# A helical minibinder on the sheet of a putative nickel-responsive regulator

The starting design is a 65-residue minibinder that lays its second and third helices across the β-strands of its target, a putative nickel-responsive regulator from bacteria.

Target: MDKVIRFGVSIEEKLLKKFDSLIKEKNYLNRSEAIRDLIREKLVREEWDSEDREVAGVITIVYDHHKRELVQNLISIQHNFYKIIIASQHIHFDHNNCMEMIAVRGNIKELKNLESRLKSEKGVKHTVFSKSTLGESI

Starting binder: SRVLERQKRFVDETLELPEPENGPGYARGFRNMLEVADKRGDLALMQAILSGAREVREMVKEANQ

Co-folded model of the target and the binder:
């Protein structure tokens, strides 16, 4: 369990009121929870600027699952990147398309390479890359 | 855990989407991934999964327009 530290800040009243409104809109329990999220988000942005850091993310693709060569290529690409793939979930999006959600962790270059290879396959209709900071147990 | 249960509820509320014809639904898929991240103690991955749920909802809403 990490040590909890208290600190104080000086902030303009109008800015704080806007922050409190955002806290309610985002369903945060309190300022401390929201501030921790802001700090983590900033650290994630800094990590994505560094090639030395391990990051976590989810790559989501939508593709036509009736194209057998495409499906085989997607499987092959994921097999080649197995070390950074934590888990995947296969969902039938509609009668012609599947959605695959791929949880990944690794250096940013490898994650971007995987995304690029998946995105470039003819028949992949959508690609979304959702990023987050490196996880530590709380 | 309480954190995992809150995140599962967030996914359910975010992904009020029709179930696909074949296979598991969107919410179940994201909840399964949340369980994997929780067992690994990977909070960053949990956050990425929640962000992905919001992005999937937006993608589906856009497609239905």
């Amino acid at each position: 369990m990490d040590k909890v530290i208290r600190f104080g800040v000086s902030i303009e009243e109008k800015l704080l009121k806007k922050f409190d409104s955002l806290i309610k809109e985002k369903n945060y329990l309190n300022r401390s929870e929201a501030i921790r999220d802001l700090i983590r988000e900033k650290l994630v942005r800094e990590e994505w600027d560094s090639e030395d850091r391990e990051v976590a993310g989810v790559i989501t693709i939508v593709y036509d699952h009736h194209k057998r060569e495409l499906v085989q290529n997607l499987i092959s690409i994921q097999h080649n990147f197995y070390k950074i793939i934590i888990a995947s979930q296969h969902i039938h999006f509609d009668h012609n398309n599947c959605m695959e959600m791929i949880a990944v962790r690794g250096n940013i270059k490898e994650l971007k390479n995987l995304e690029s290879r998946l995105k470039s396959e003819k028949g992949v209709k959508h690609t979304v890359f959702s990023k987050s900071t490196l996880g530590e147990s709380i | 855990s309480r954190v995992l249960e809150r995140q599962k509820r967030f996914v359910d509320e975010t992904l009020e989407l029709p179930e696909p014809e074949n296979g598991p639904g969107y919410a179940r898929g994201f909840r399964n991934m949340l369980e994997v991240a929780d067992k690994r103690g990977d909070l960053a991955l949990m956050q990425a999964i929640l962000s992905g749920a919001r992005e999937v909802r937006e993608m589906v809403k856009e497609a239905n327009q």

Helix 2 covers a largely hydrophobic stretch including the target's Ile86, Ile91, Phe93 and Met101. Helix 3 reaches the target's Val128, Ser130 and the loop beyond. All structures and binding changes here come from computation, not measurement.

Each mutant is compared with its parent, the best design so far. Substituted residues belong to the binder, and their contact partners to the target.

## The strand edge and the Phe93 patch

The first mutant has asparagine in place of Ser51, a helix 3 residue that grazes the target's Ser130. Predicted affinity rises, and this becomes the parent. Asn51 hydrogen-bonds to the backbone of Lys131, probably helped by its longer reach.

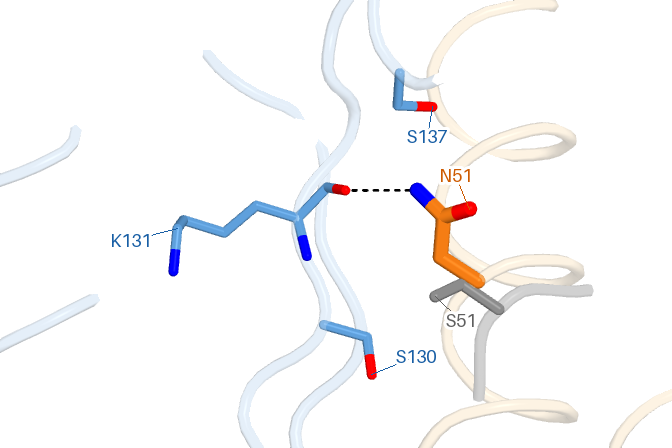
Asparagine (orange) in place of Ser51 (gray), with target Ser130 and Lys131 in blue. Only one of the repeated predictions is pictured each time, with dashes for its possible hydrogen bonds; the discussion ignores those that don't recur across predictions.

Next comes tyrosine in place of Glu21, a loop residue with no steady partner. It is expected to hurt and is set aside. Tyr21 rests on the target's Phe93 while binder Val56 loses Thr60, but the contacts offer no clear explanation.

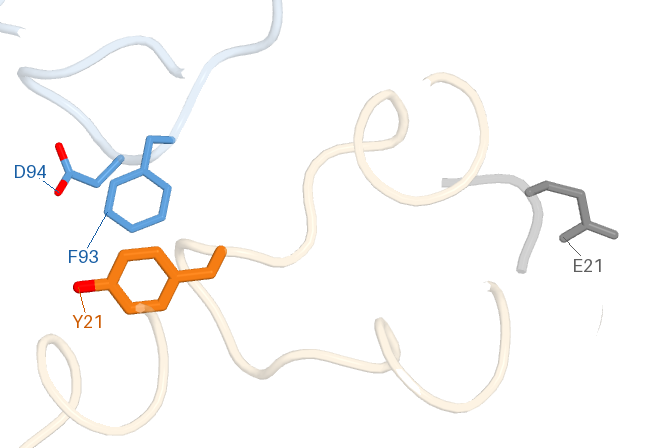
Tyrosine in place of Glu21 near target Phe93 and Asp94, with the parent overlaid on the new pose.

Threonine goes in place of Ala48, which nestles against the target's Gly57, Lys131 and Ser132. This is predicted to be severely damaging. No reliable bound arrangement emerges, possibly because a branched side chain crowds this close approach.

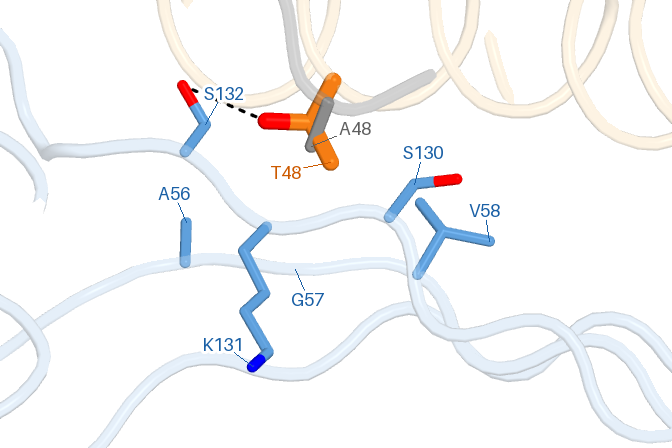
Threonine in place of Ala48, beside target Gly57, Lys131 and Ser132.

## Across the face of the sheet

One mutant combines tyrosine in place of Gly25, alanine in place of Gly29 and leucine in place of Met33. Both glycines skim the target around Ile91, while the methionine meets Gln89, Met101 and Ala103. The trio is predicted to boost binding and is carried forward. Leu33 covers Ala87, Ser88 and Gln89, Ala29 meets Gln89, and Tyr25 only brushes Ile91. Better packing or a steadier helix could be responsible, but no single substitution can take credit.

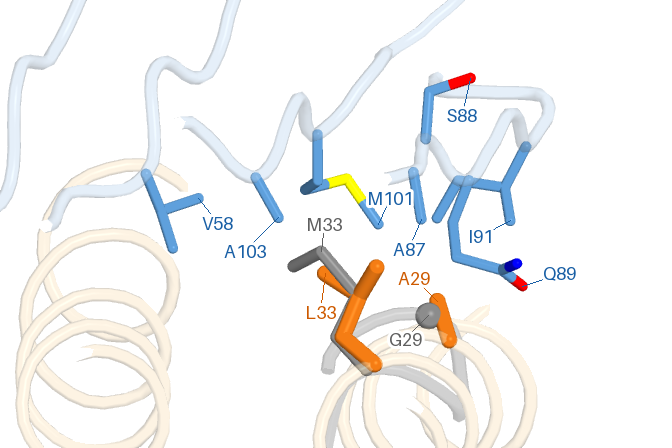
Leucine in place of Met33 and alanine in place of Gly29, near target Ala87, Gln89 and Met101.

Aspartate in place of Glu55 shortens a side chain that touches the target's Val128 and hydrogen-bonds to Ser130. Predicted affinity holds level, and the parent stays. Asp55 preserves both contacts, which likely explains the tie.

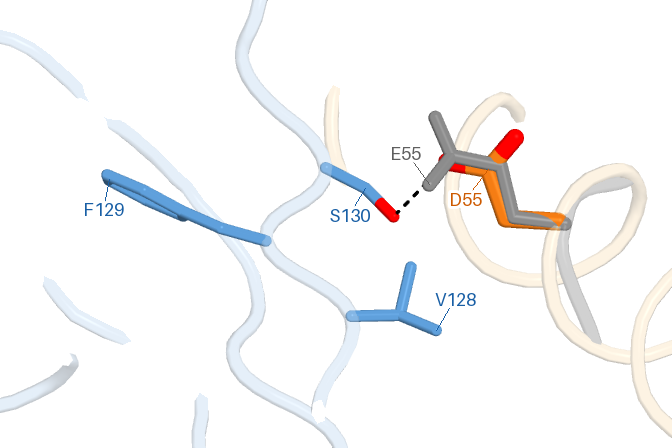
Aspartate in place of Glu55, beside target Val128 and Ser130.

Another mutant has methionine in place of Tyr25, methionine in place of Ile49 and arginine in place of Gly52. The old residues respectively brush Ile91, rest on Val58 and skim Ser130. Predicted affinity falls sharply. The methionines contact Ile91 and Val58, and Arg52 meets Val128 and Ser130, but the binder shifts. Bulk at the former glycine may displace helix 3, though that substitution is not tested alone.

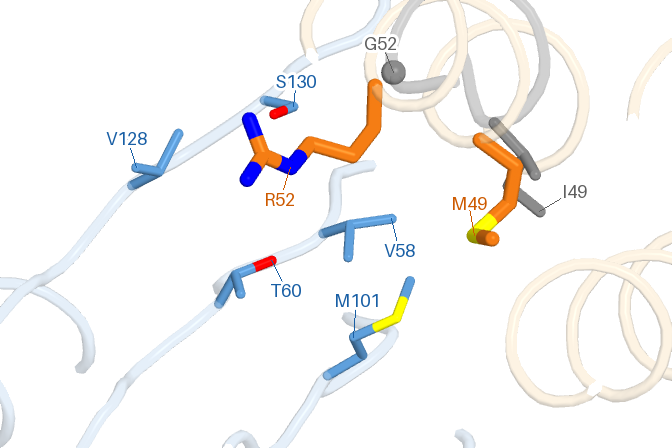
Arginine in place of Gly52 and methionine in place of Ile49 near target Val58, Val128 and Ser130, with the parent overlaid.

Tyrosine in place of the unengaged Glu21 returns, now with glycine in place of Ala29, which leans on Gln89. The pair is predicted to be advantageous and becomes the parent. Tyr21 meets Phe93, binder Tyr25 settles onto Ile91 and His92, and binder Tyr26 hydrogen-bonds to the Phe93 backbone. Since Tyr21 alone was unfavorable earlier, context seems to matter: perhaps glycine lets helix 2 sit closer.

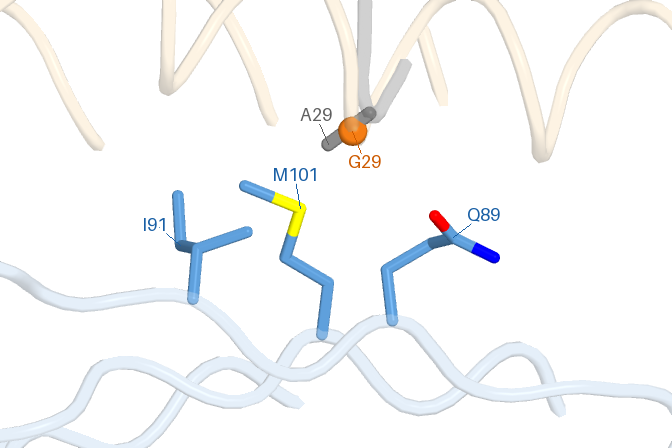
Glycine in place of Ala29, facing target Gln89, Ile91 and Met101.

This parent also receives aspartate in place of Glu55, which contacts Val128 and Ser130. The substitution is predicted to be tolerated, without gain, and is not kept. Asp55 loses the packing but retains the Ser130 hydrogen bond, suggesting that the packing is dispensable.

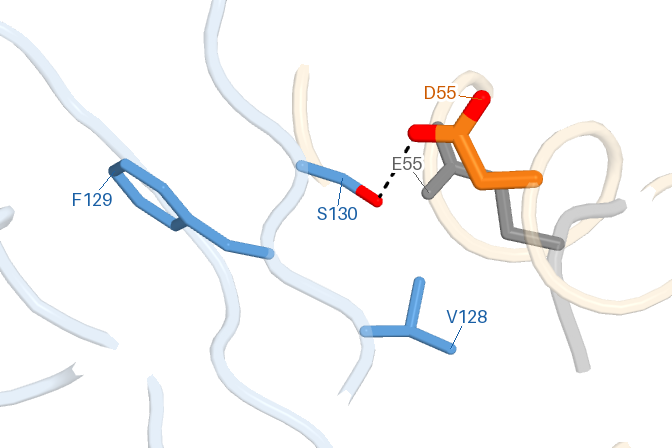
Aspartate in place of Glu55, alongside target Val128, Phe129 and Ser130.

## Around Met101, Ile86 and the Ser132 loop

Leucine in place of Phe30, which lies on the target's Met101, comes with asparagine in place of Val36, which lies on Ala87. Together they are expected to hurt badly. Leu30 still reaches Met101, but Asn36 hardly engages Ile86 or Ala87. Lost aromatic bulk, a polar group on a greasy patch, or both may be responsible.

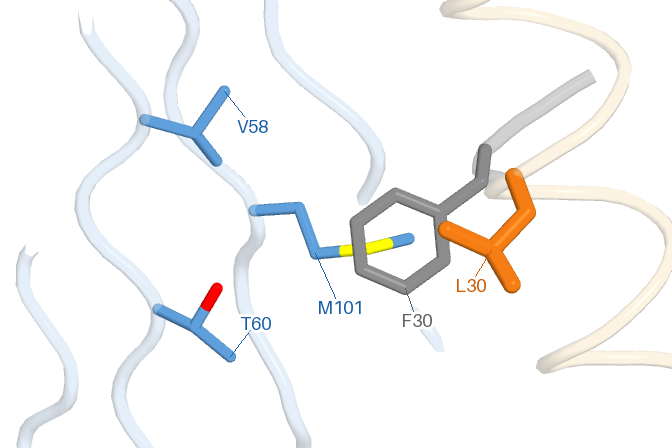
Leucine in place of Phe30, near target Val58, Thr60 and Met101.

Tryptophan in place of Phe30 enlarges that same Met101 partner, while methionine in place of Asp42 removes a salt bridge to the target's Arg105. This is predicted to diminish binding greatly, and the binder cannot be placed with confidence. Crowding and the missing charge are both plausible causes.

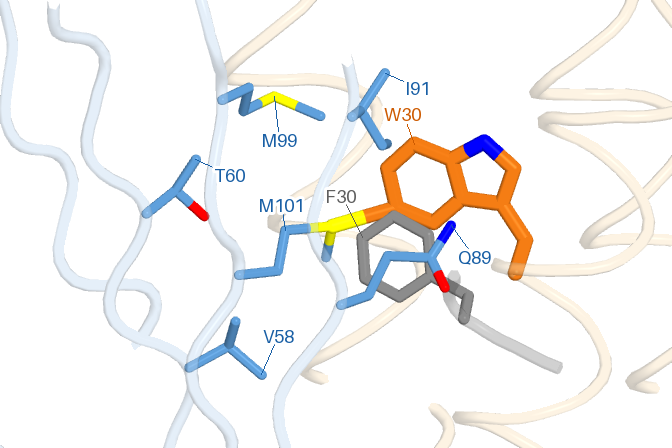
Tryptophan in place of Phe30, near target Thr60, Met99 and Met101.

Serine goes in place of Gln47, which only brushes the target's Ser132 and Thr133. Predicted affinity is essentially unchanged, so glutamine stays. Ser47 hydrogen-bonds to Thr133 and touches Ser132 and Leu134, but its new bonds may merely replace bonds to water.

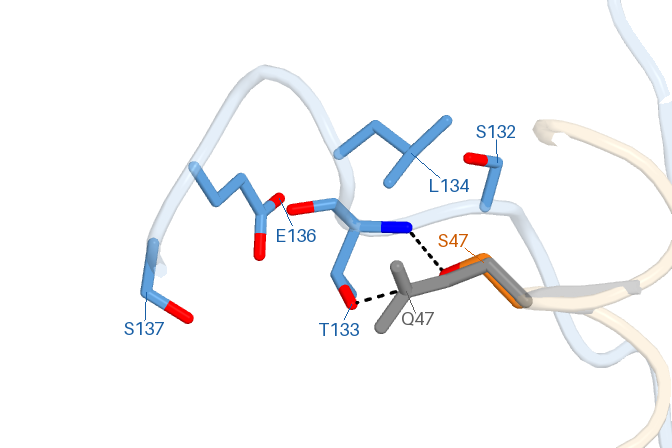
Serine in place of Gln47, beside target Ser132, Thr133 and Leu134.

Glutamate in place of Leu33 alters a residue surrounded by the target's Ala87, Ser88, Gln89, Met101 and Ala103. Predicted affinity falls steeply. No dependable pose is found, probably because burying a charge here is costly.

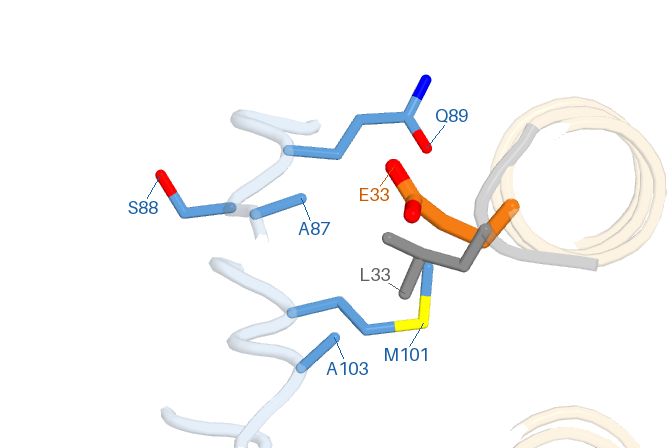
Glutamate in place of Leu33, among target Ala87, Gln89, Met101 and Ala103.

Glutamine in place of Leu45, which sits against Ala56, Ile86 and Ala103, is paired with leucine in place of Gly52, which skims Ser130. The pair is predicted to be highly damaging and leaves the pose uncertain. Either lost hydrophobic packing or added bulk could account for it.

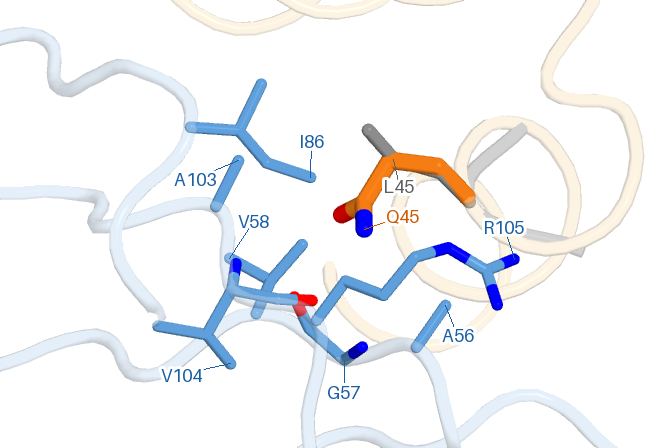
Glutamine in place of Leu45 near target Ala56, Ile86 and Ala103, with the mutant overlaid on the parent's pose.

## Along helix 2

Histidine goes in place of both Tyr25 and Gly29, and leucine in place of Phe30. The tyrosine covers Ile91 and His92, the glycine grazes Gln89 and Met101, and the phenylalanine contacts Met101. This mutant is expected to hurt considerably. His29 presses on Gln89 and Ile91, His25 scarcely reaches Ile91, and Leu30 keeps Met101. Both Leu30 mutants fare poorly, hinting that the ring matters, although neither isolates it.

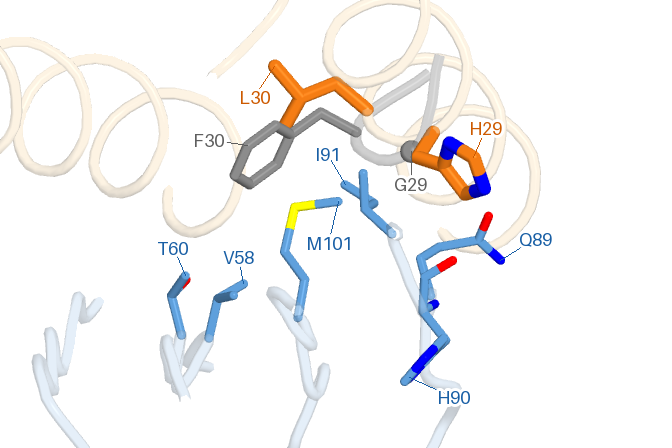
Histidine in place of Gly29 and leucine in place of Phe30, near target Gln89, Ile91 and Met101.

Phenylalanine in place of Val36 puts a ring where valine touches the target's Ala87. It is predicted to be neutral and is not adopted. Phe36 also reaches Ile86, so this spot apparently accepts bulk without rewarding it.

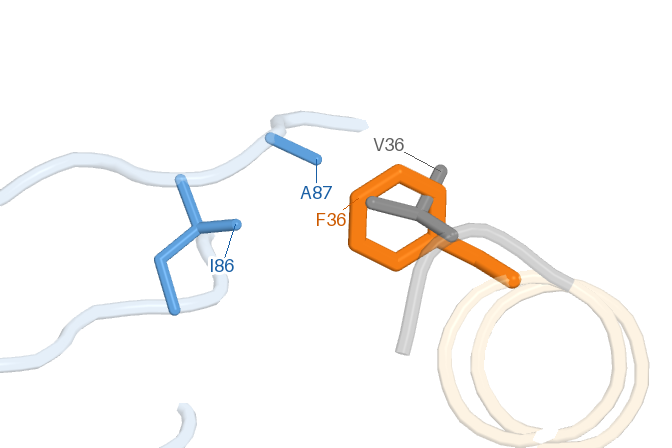
Phenylalanine in place of Val36, beside target Ile86 and Ala87.

Valine goes in place of Tyr26, which contacts Ile91, Phe93 and Met99 and hydrogen-bonds to the Phe93 backbone. The substitution is expected to help and joins the parent. Val26 fits against Phe93, Met99 and Met101, and binder Asn22 gains a backbone-to-backbone hydrogen bond with Phe93. The smaller side chain may let the binder's loop approach.

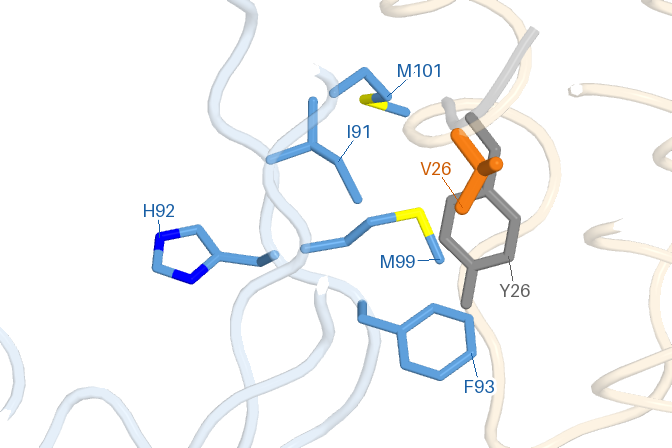
Valine in place of Tyr26, near target Phe93, Met99 and Met101.

Leucine in place of Arg40 replaces a residue that rests on Ile86, near the target's similarly charged Arg105. Predicted affinity barely moves, and arginine stays. Leu40 only grazes Ile86, so lost packing may cancel any relief from repulsion.

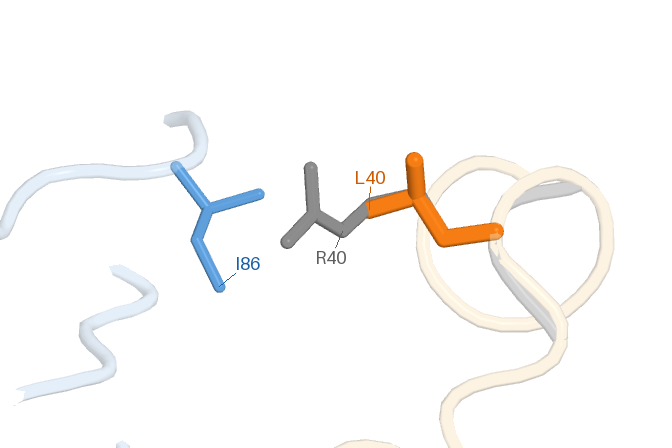
Leucine in place of Arg40, beside target Ile86.

## The Phe93 patch and the start of helix 3

Arginine in place of Tyr25, methionine in place of Val26 and leucine in place of Ala48 arrive together. The tyrosine touches Ile91; the valine, Phe93, Met99 and Met101; the alanine, Gly57, Lys131 and Ser132. The combination is predicted to diminish binding sharply. Arg25 makes little contact, Met26 trades Met101 for Ile91, and Leu48 trades Gly57 for Ala56. Binder Ala44 loses its backbone hydrogen bond to Ser132, perhaps because leucine props the helix away.

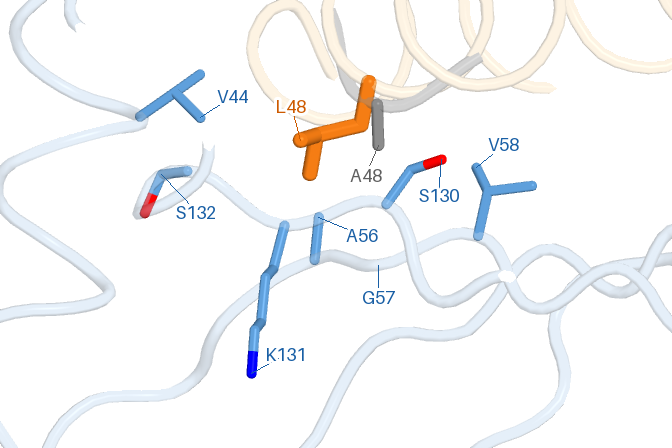
Leucine in place of Ala48 near target Ala56, Gly57 and Ser132, with the parent overlaid.

Leucine again goes in place of the closely packed Ala48, now with aspartate in place of Asn22, whose backbone bonds to Phe93. Predicted affinity falls. Asp22 keeps that bond, and Leu48 spreads onto the target's Val44, Ala56 and Ser130. Binder Arg54 gains a salt bridge to target Asp37, but binder Ala44 again loses its Ser132 bond, consistent with crowding at position 48.

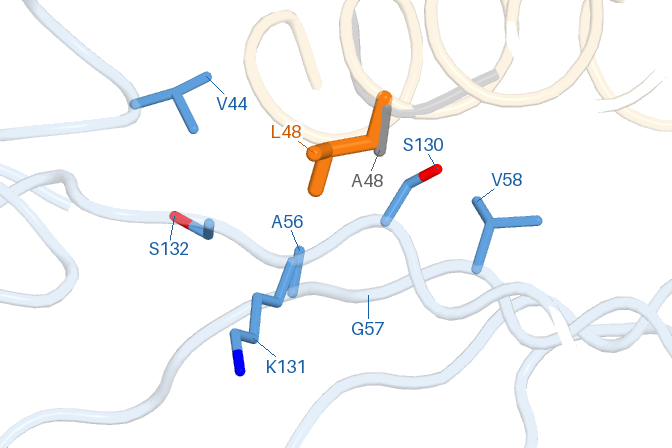
Leucine in place of Ala48 near target Val44, Ser130 and Ser132, with the parent overlaid.

## The whole interface

The best design is the Val26 mutant, which also carries Tyr21, Tyr25, Leu33 and Asn51. Its predicted binding is far better than the starting design's.

Final binder: SRVLERQKRFVDETLELPEPYNGPYVARGFRNLLEVADKRGDLALMQAILNGAREVREMVKEANQ

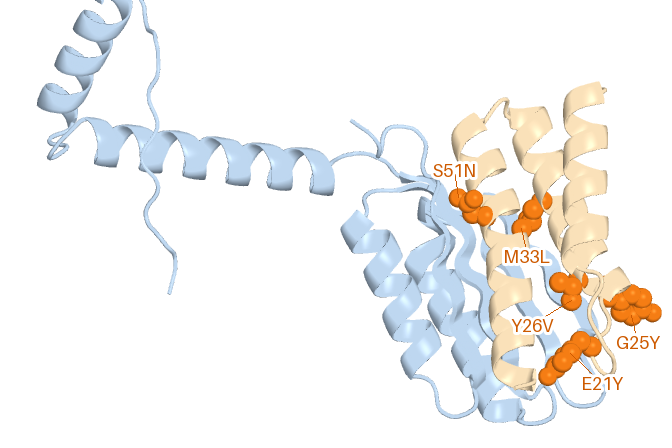
The final complex, with the target pale blue, the binder pale orange and side chains that differ from the start as orange spheres.

The predictions favor a hydrophobic center on the binder: compact Val26 and aromatic Phe30 by the target's Met101, and Leu33 and Leu45 around its Ala103. Binder Tyr21 and Tyr25 cover Phe93 and Ile91, though both are favored only in combinations. Polar binder residues line the rim, with Asp42 pairing with Arg105, Asn51 bonding to the Lys131 backbone, and either acid at position 55 reaching Ser130. Binder positions 36, 40 and 47 allow some variation.

The clearest things to avoid in the binder are a negative charge at position 33 and anything larger than alanine at 48. Combined substitutions suggest, less firmly, keeping glycine at 29 and 52 and keeping polar side chains out of 36 and 45.